# Point mutations in a minibinder against an isochorismatase-like domain

A proline set within a helix marks the site examined here on the target, an isochorismatase-like domain-containing protein. Its partner was an 80-residue minibinder. All structures and binding effects described below came from computation, and none was measured.

Target sequence: MLDPSKVSIAQSALLVIDAQDSFKVGSRWGRRNNPDFERNVNALVEAYRAAHLPVVFFLHTDSDEAFAKDSPSFKLMDFLKPRKDEQVMVKNTRNCFTSTTLQPYLIERGVRRVSITGIQMEQCCETTARIAADLGYAVDFVTEATMTFPIPNWDKPGEELGVDAIRERTEYALRRRFARITTVSQLQKELKGI

Starting binder: SERERRFREFRRYLLRLARRLRALGDPDADKWIRYFRRAWNNAQLQNLLFWFYKHIEGKGFSSREFGNLSYRRVRRRFRR

Computed backbone of the complex, before any changes:
């Protein structure tokens, strides 16, 4: 069940992970990759809605001030408008499963396949992809609908791992073992074929 | 296979618990029956077991109403 092409997209759900204003607080926001993030996430949200398939949004909370539940930044980015029948789940783990009811939600709806989008590519998105695969889901990882920031080298001040290196390593680590690396246009094509 | 038999045994056990929940009058019991029927591997049943325990605790049911149910013992018994 690691090959999404062998599982009908009619059995998939879209996960929109941590696309929240908390990441805009502070100086790292200006260092983000992926200028097409909002457009690409929106394109998938609209495509899943048009197919009448589940879209699940997540908000991450932790002890960081910008991610605290009482923070004015603890909200979905303005381009996201959840519908009444769509879930917004709050999580305090990196992955979307272990601190939420996502698993019962997916089981009830016959979901066998998940599409991963959101923030950060190599953190909550990657962790969710790995756990979804271990739970038996087919996984589409939509790198162009994720974003991230450079990671500092804590042992050598001034050094960091750049966003292109993060993207390359993430895709190498996930491809075939945990997920299919795919695109918005590929998923749109599959969704139109339903 | 032995893995398939263990999965079906685990699912059957969890279905008995969900049916007991129904006999106790919990309006959510039919959802739990559906969750356990629709799971297709052991890892999913283990995750659902955790949330089942959270549910019965949140409703105030005692372990005695489920035959002295122990989350740790059930998790270990069916881990593999």

In the starting model, the binder's second helix met target P104, I107 and E108 through R34, Y35 and R38. The loop that followed reached target I107, R112, L135 and Y137. The third helix ran from target L135 past Q103 and P104 to the stretch from S99 to T101.

Each mutant carried one mutation and was compared with the reference, the best design up to that point. Mutations always refer to binder positions.

## W40R

For the binder carrying W40R, predicted association with the target was strongly disfavored relative to the reference. The loop tryptophan had rested against target I107, R112 and Y137, whereas the mutant could not be placed on the target reliably. An indole ring offers a broad, flat surface to such neighbors. Arginine probably gave up that fit while bringing a positive charge toward target R112.

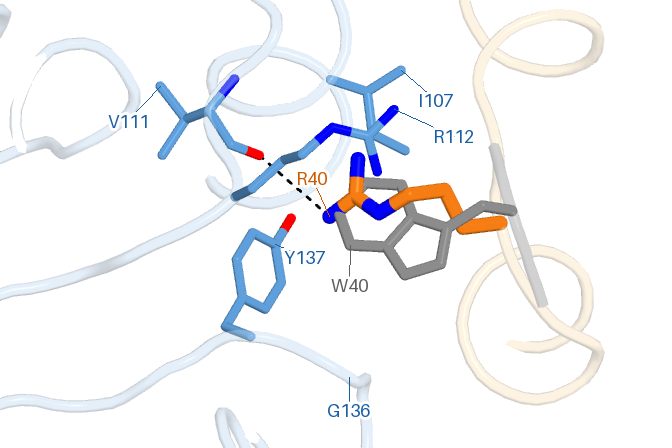
W40R is shown near target I107, R112 and Y137, with the old side chain gray, the new one orange and the target's residues blue. In every panel, a dashed line is a polar contact in that particular model; a bond that most other predictions lack is treated as absent in the text.

## A39G

A39G was predicted to impair binding severely. This loop alanine had only grazed target I107, yet the glycine mutant had no dependable binding mode. So small a contact hardly explains the loss. Glycine widens the range of backbone conformations, and it may have loosened the loop that presents binder W40 and N41.

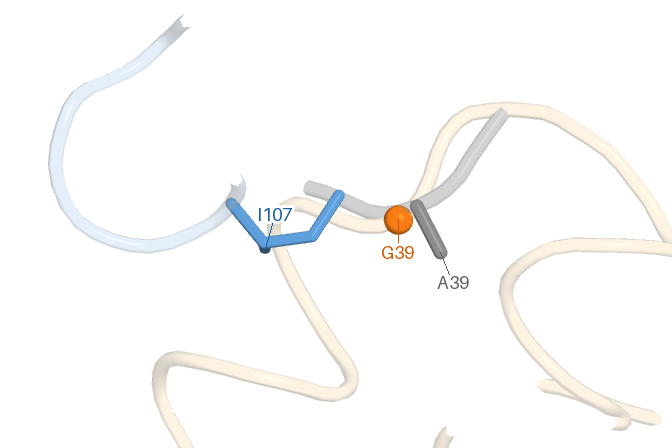
A39G is shown beside target I107.

## R38D

When the R38D mutant was set against the reference, its computed binding was far inferior. In the second helix, R38 had lain along target I107 and hydrogen-bonded to the backbone of target E108. With aspartate, the position of the binder became uncertain. This short, acidic side chain lacks both the reach and the hydrogen-bond donors of arginine, and it may also have been repelled by E108.

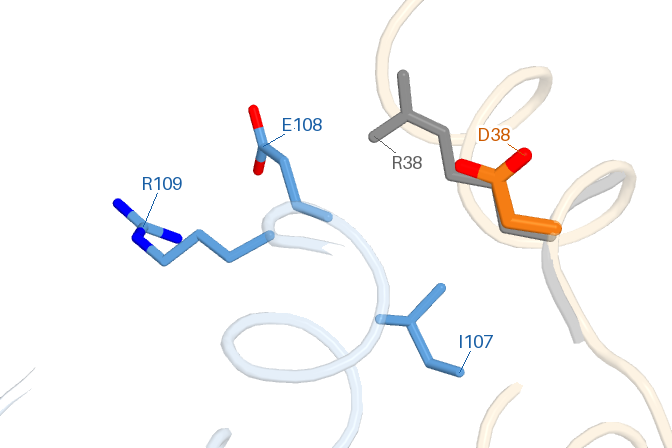
R38D is shown near target I107, E108 and R109, with the mutant laid onto the earlier design's pose.

## W51V

One would expect the W51V mutant to bind more tightly than the reference. In the third helix, W51 had covered target S99, T100 and T101 and hydrogen-bonded to the T100 backbone. Valine merely brushed target T100, T101 and P104, and binder W40 lost touch with target I107.

Further along the helix, however, binder Q44 gained a backbone hydrogen bond with target Q103 and settled against target L135, while binder N47 also formed a hydrogen bond to Q103. The bulky indole may have kept the helix from seating well, despite its own contacts. The W51V mutant became the reference.

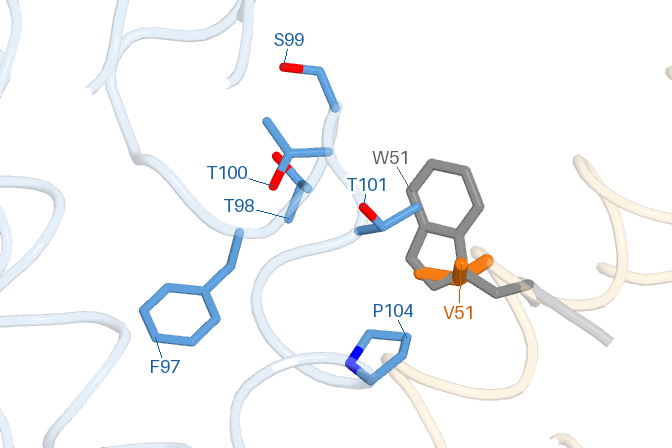
W51V is shown near target S99, T100, T101 and P104.

## V51H

For the binder carrying V51H, modelled association was disfavored relative to the reference. The light touch of valine on target T100, T101 and P104 gave way to a complex with no well-defined arrangement. Histidine is larger and more polar than valine, and its rigid ring may have revived some of the crowding suspected with tryptophan.

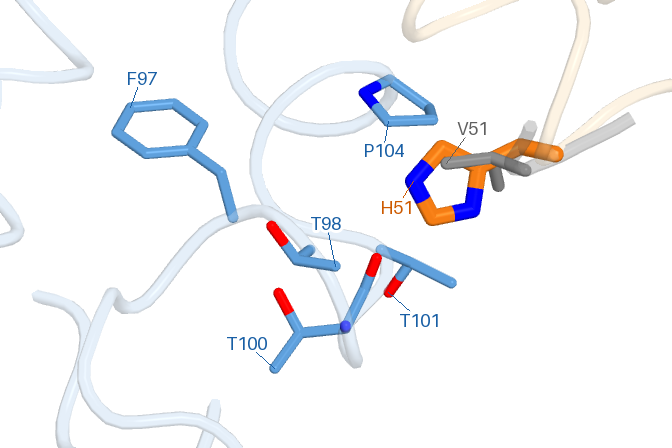
V51H is shown near target T100, T101 and P104.

## W40T

W40T was expected to weaken binding. The tryptophan had been lying against target R112 and Y137, but threonine kept no consistent contact with the target. The hydrogen bond from binder N47 to target Q103 also disappeared. Threonine added no charge, so the result suggested that the large surface of the ring was valuable in itself.

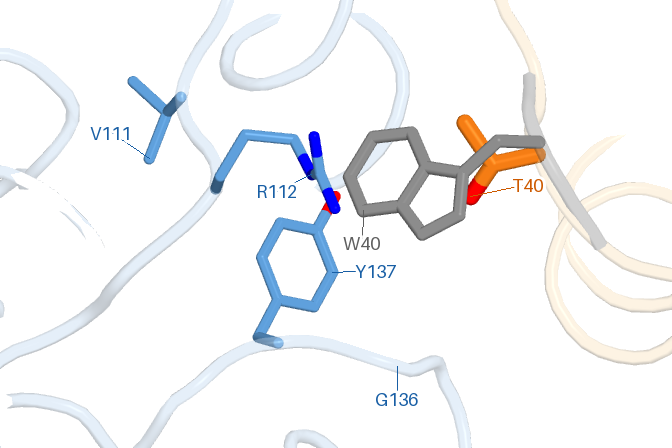
W40T is shown near target R112 and Y137.

## N47S

Set against the reference, the N47S mutant showed superior predicted binding. The asparagine in the third helix had both leaned on target Q103 and hydrogen-bonded to it. Serine stayed against Q103 without the hydrogen bond, and the backbone hydrogen bond between binder Q44 and Q103 was lost too.

In exchange, binder V51 now sat firmly on target P104. A smaller residue at position 47 plausibly let the helix settle onto the proline ring. Hydrogen bonds at an exposed surface compete with water and can be worth less than a snug nonpolar fit. N47S joined W51V in the reference.

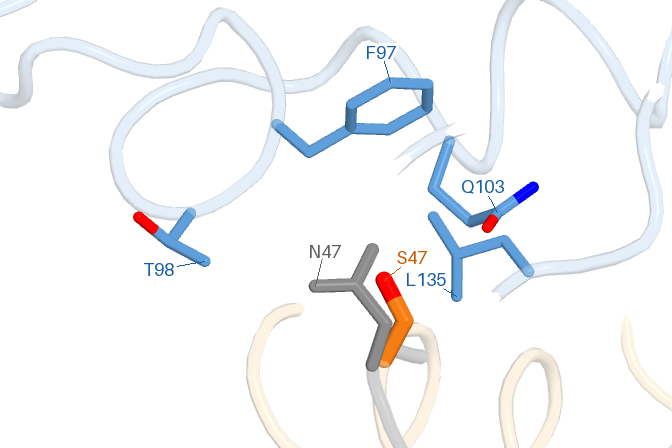
N47S is shown near target T98, Q103 and L135.

## W40R on the W51V/N47S background

One would expect this W40R mutant to bind more weakly than the reference. Here tryptophan had touched target I107, R112 and Y137. Arginine retained only the contact with R112, which placed like charges close together, and binder R38 came away from target I107. This model supported the earlier inference that arginine both sacrificed the ring's surface and introduced repulsion.

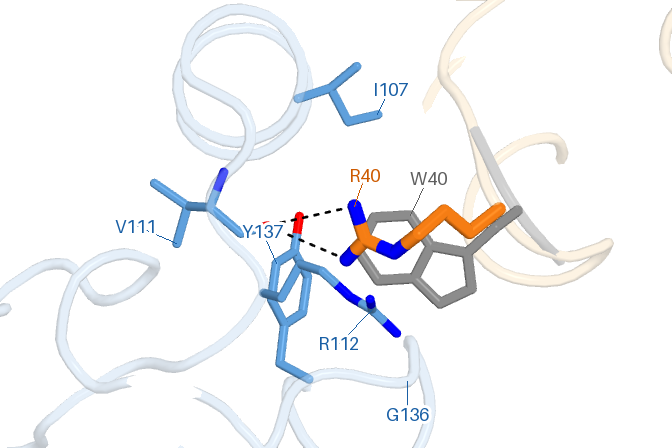
W40R is shown near target I107, R112 and Y137.

## V51W

For the binder carrying V51W, computed association was heavily disfavored relative to the reference. The restored tryptophan lay on target S99 and T100, where valine had rested on target P104, and binder Q44 no longer pressed against target L135. That contact had appeared when the tryptophan was removed and now vanished on its return, consistent with a large residue at position 51 displacing the helix.

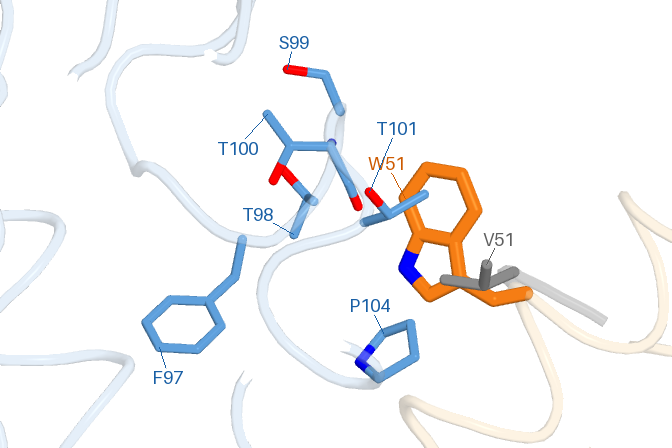
V51W is shown near target S99, T100 and P104.

## F50L

F50L was predicted to improve binding. Phenylalanine and leucine at this third-helix position each only skimmed target T98, so the contacts did not account for the gain. Leucine favors helical structure and may have suited the binder's own fold better, although that remains conjecture. F50L was carried forward in the reference, together with W51V and N47S.

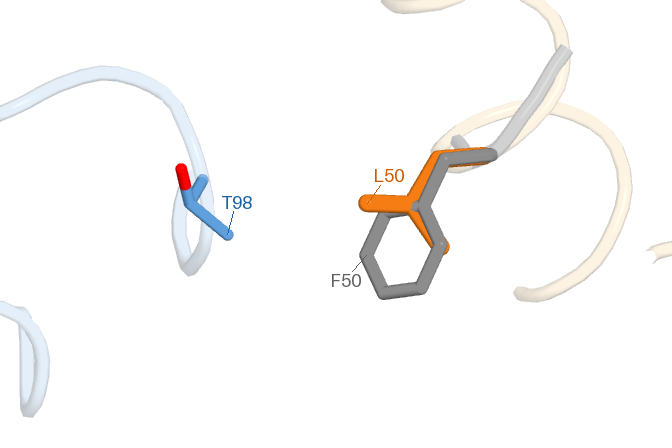
F50L is shown beside target T98.

## Q46M

The predicted binding of the Q46M mutant was practically indistinguishable from that of the reference. Neither side chain at this third-helix position made lasting contact with the target. Elsewhere, binder K54 gained a hydrogen bond to the backbone of target T98, while binder Y35 lost one that it had been making to target E108. Position 46 appeared to lie outside the interface, and the mutation was not retained.

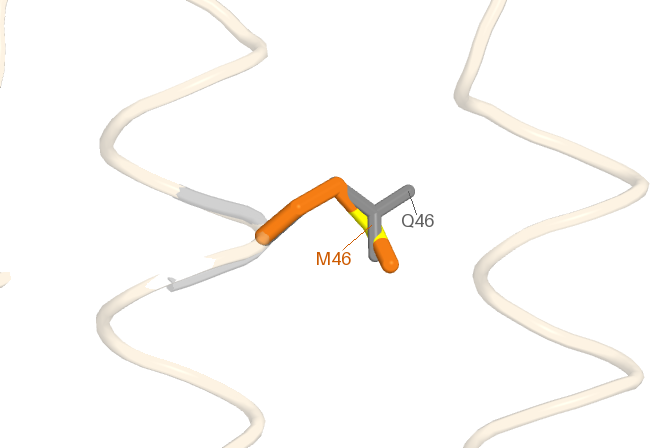
Q46M is shown with no target residue close enough to be drawn.

## L48M

One would expect the L48M mutant to bind far more weakly than the reference. Leucine in the third helix had fitted against target Q103 and P104, but methionine left the complex without a credible geometry. Both residues are hydrophobic and similar in volume. The position therefore seemed to depend on shape, with branched leucine filling a space that the longer, more flexible methionine did not.

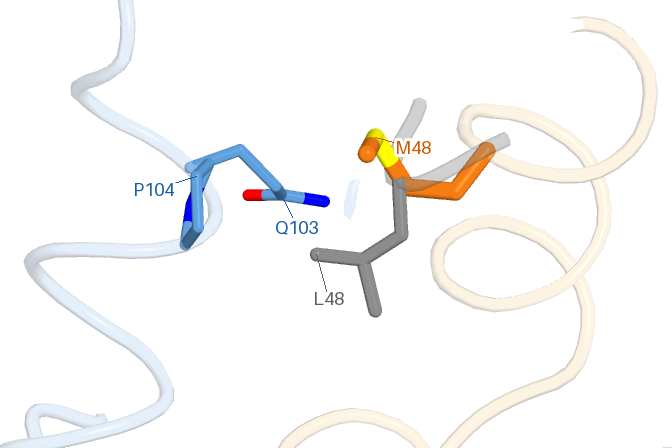
L48M is shown near target Q103 and P104.

## A39V

For the binder carrying A39V, predicted association was sharply disfavored relative to the reference. Alanine again had only a glancing contact with target I107, and the valine mutant could not be docked with any certainty. Since glycine had also fared badly, the loop seemed to need a methyl group here: enough to restrain the backbone, without the crowding of a β-branched side chain.

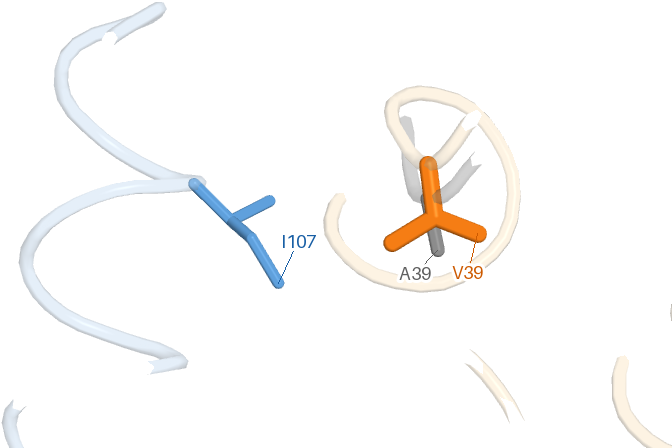
A39V is shown beside target I107.

## R34H

R34H was computed to make little difference to binding. In the second helix, R34 had formed a salt bridge with target E108, a residue that histidine scarcely reached. Binder R38 shifted its hydrogen bond from the backbone of target E108 to that of I107, and binder K54 gained one to the backbone of target T98. Either the salt bridge contributed little or these adjustments made up for it. The reference kept R34.

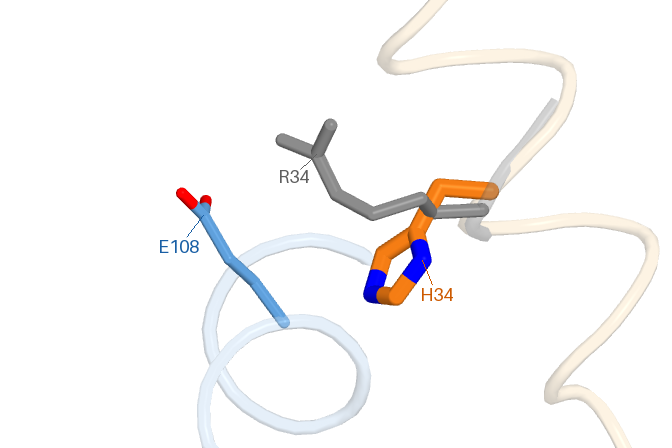
R34H is shown beside target E108.

## Y35M

Compared with the reference, the Y35M mutant had greatly inferior modelled binding. This second-helix tyrosine had spanned target P104, I107 and E108 and hydrogen-bonded to E108. No trustworthy complex emerged with methionine. Aromatic rings sit well against proline, and the hydroxyl group suits a neighboring glutamate. The ring was probably the greater loss, since the Q46M mutant had shed the hydrogen bond with little net effect.

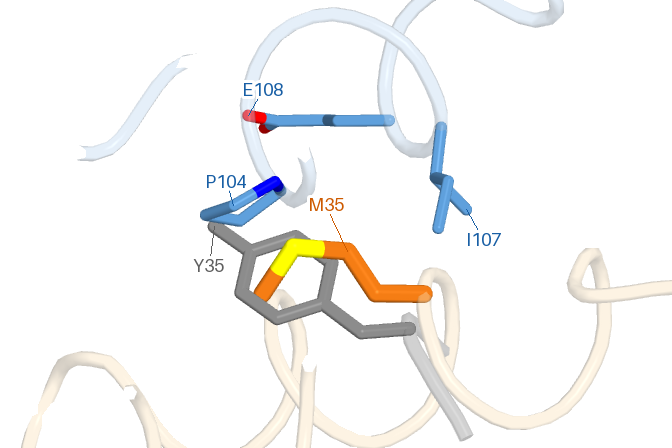
Y35M is shown near target P104, I107 and E108.

## Q44L

One would expect the Q44L mutant to bind much more weakly than the reference. Glutamine in the third helix had lain against target Q103 and L135 and hydrogen-bonded to the L135 backbone. Leucine instead touched target I107, L135 and Y137. Binder W40 also regained target I107, and hydrogen bonds formed from binder S47 to target Q103 and from binder K54 to the backbone of target T98.

These additions did not compensate. Leucine cannot hydrogen-bond through its side chain, so it may have covered a polar backbone group of L135 while leaving it without a partner.

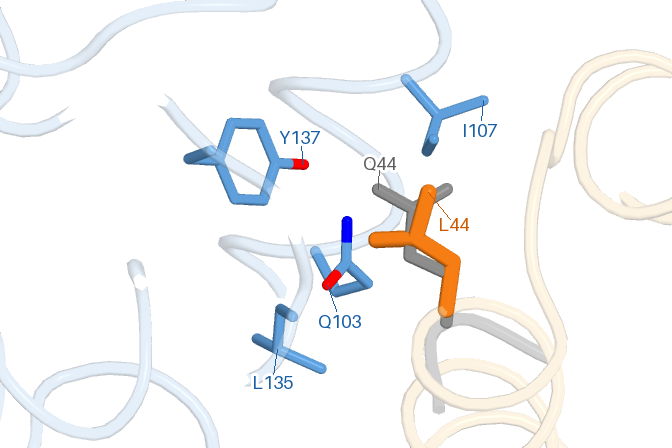
Q44L is shown near target Q103, I107, L135 and Y137.

## S47E

For the binder carrying S47E, computed association was strongly disfavored relative to the reference. Serine had simply rested on target Q103. Glutamate hydrogen-bonded to Q103 and extended to target L135, and binder Q44 recovered its backbone hydrogen bond with Q103. Binder V51, however, lost its seat on target P104.

This largely reversed the changes seen with N47S. Both asparagine and glutamate offered more hydrogen bonding than serine, but their bulk apparently kept V51 off the proline. Partly burying the charge of glutamate may have added to the cost.

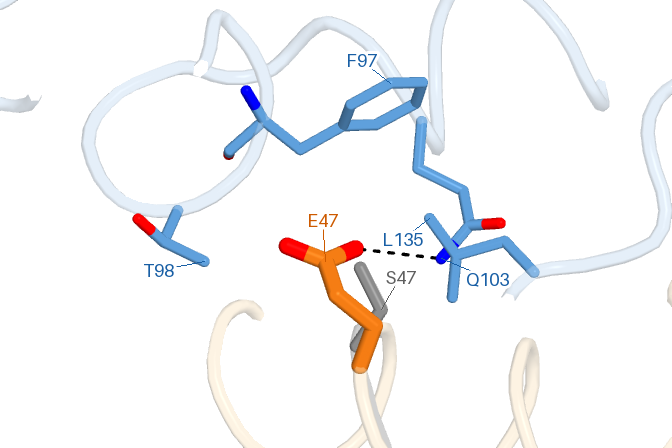
S47E is shown near target T98, Q103 and L135.

## The design with N47S, F50L and W51V

The best design overall combined three mutations in the third helix, each to a smaller side chain. It was predicted to bind far better than the starting binder, and its interface was modelled with confidence.

Final binder: SERERRFREFRRYLLRLARRLRALGDPDADKWIRYFRRAWNNAQLQSLLLVFYKHIEGKGFSSREFGNLSYRRVRRRFRR

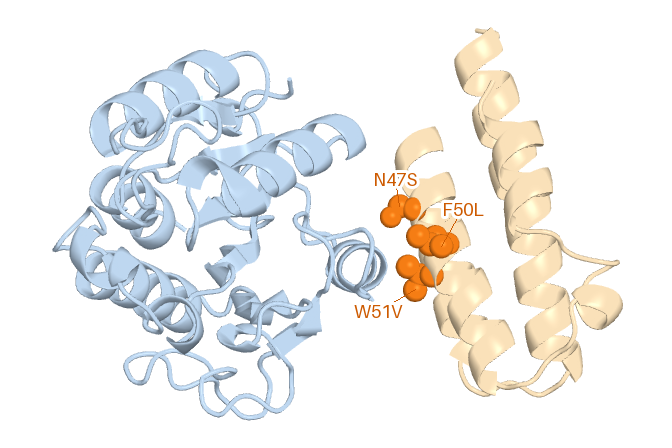
The final complex is shown with the target pale blue, the binder pale orange and the side chains that differ from the start as orange spheres.

## What the target wants from a binder

The predictions favored close, well-shaped coverage of the target helix that bears Q103, P104, I107 and E108. On the binder, this meant aromatic Y35 across P104, I107 and E108, branched L48 against Q103 and P104, and long, basic R38 along I107 with a hydrogen bond to the backbone. Beside that helix, they favored the broad ring of binder W40 against target R112 and Y137, and polar binder Q44 to pair with the backbone of target L135. Binder N41 and A43 also met L135, but were not tested.

Compact side chains were preferred at several binder positions: alanine at 39, serine at 47 and valine at 51. Leucine was favored over phenylalanine at 50, for reasons the contacts left unclear. Positions 34 and 46 tolerated the one substitution tried at each.

The predictions argued against a positive or small residue at binder position 40, an acidic one at 38, glycine or valine at 39, methionine at 35 or 48, and leucine at 44. They also disfavored larger side chains at 47 and 51, even when these added hydrogen bonds, most likely because they kept the binder's third helix from settling onto target P104.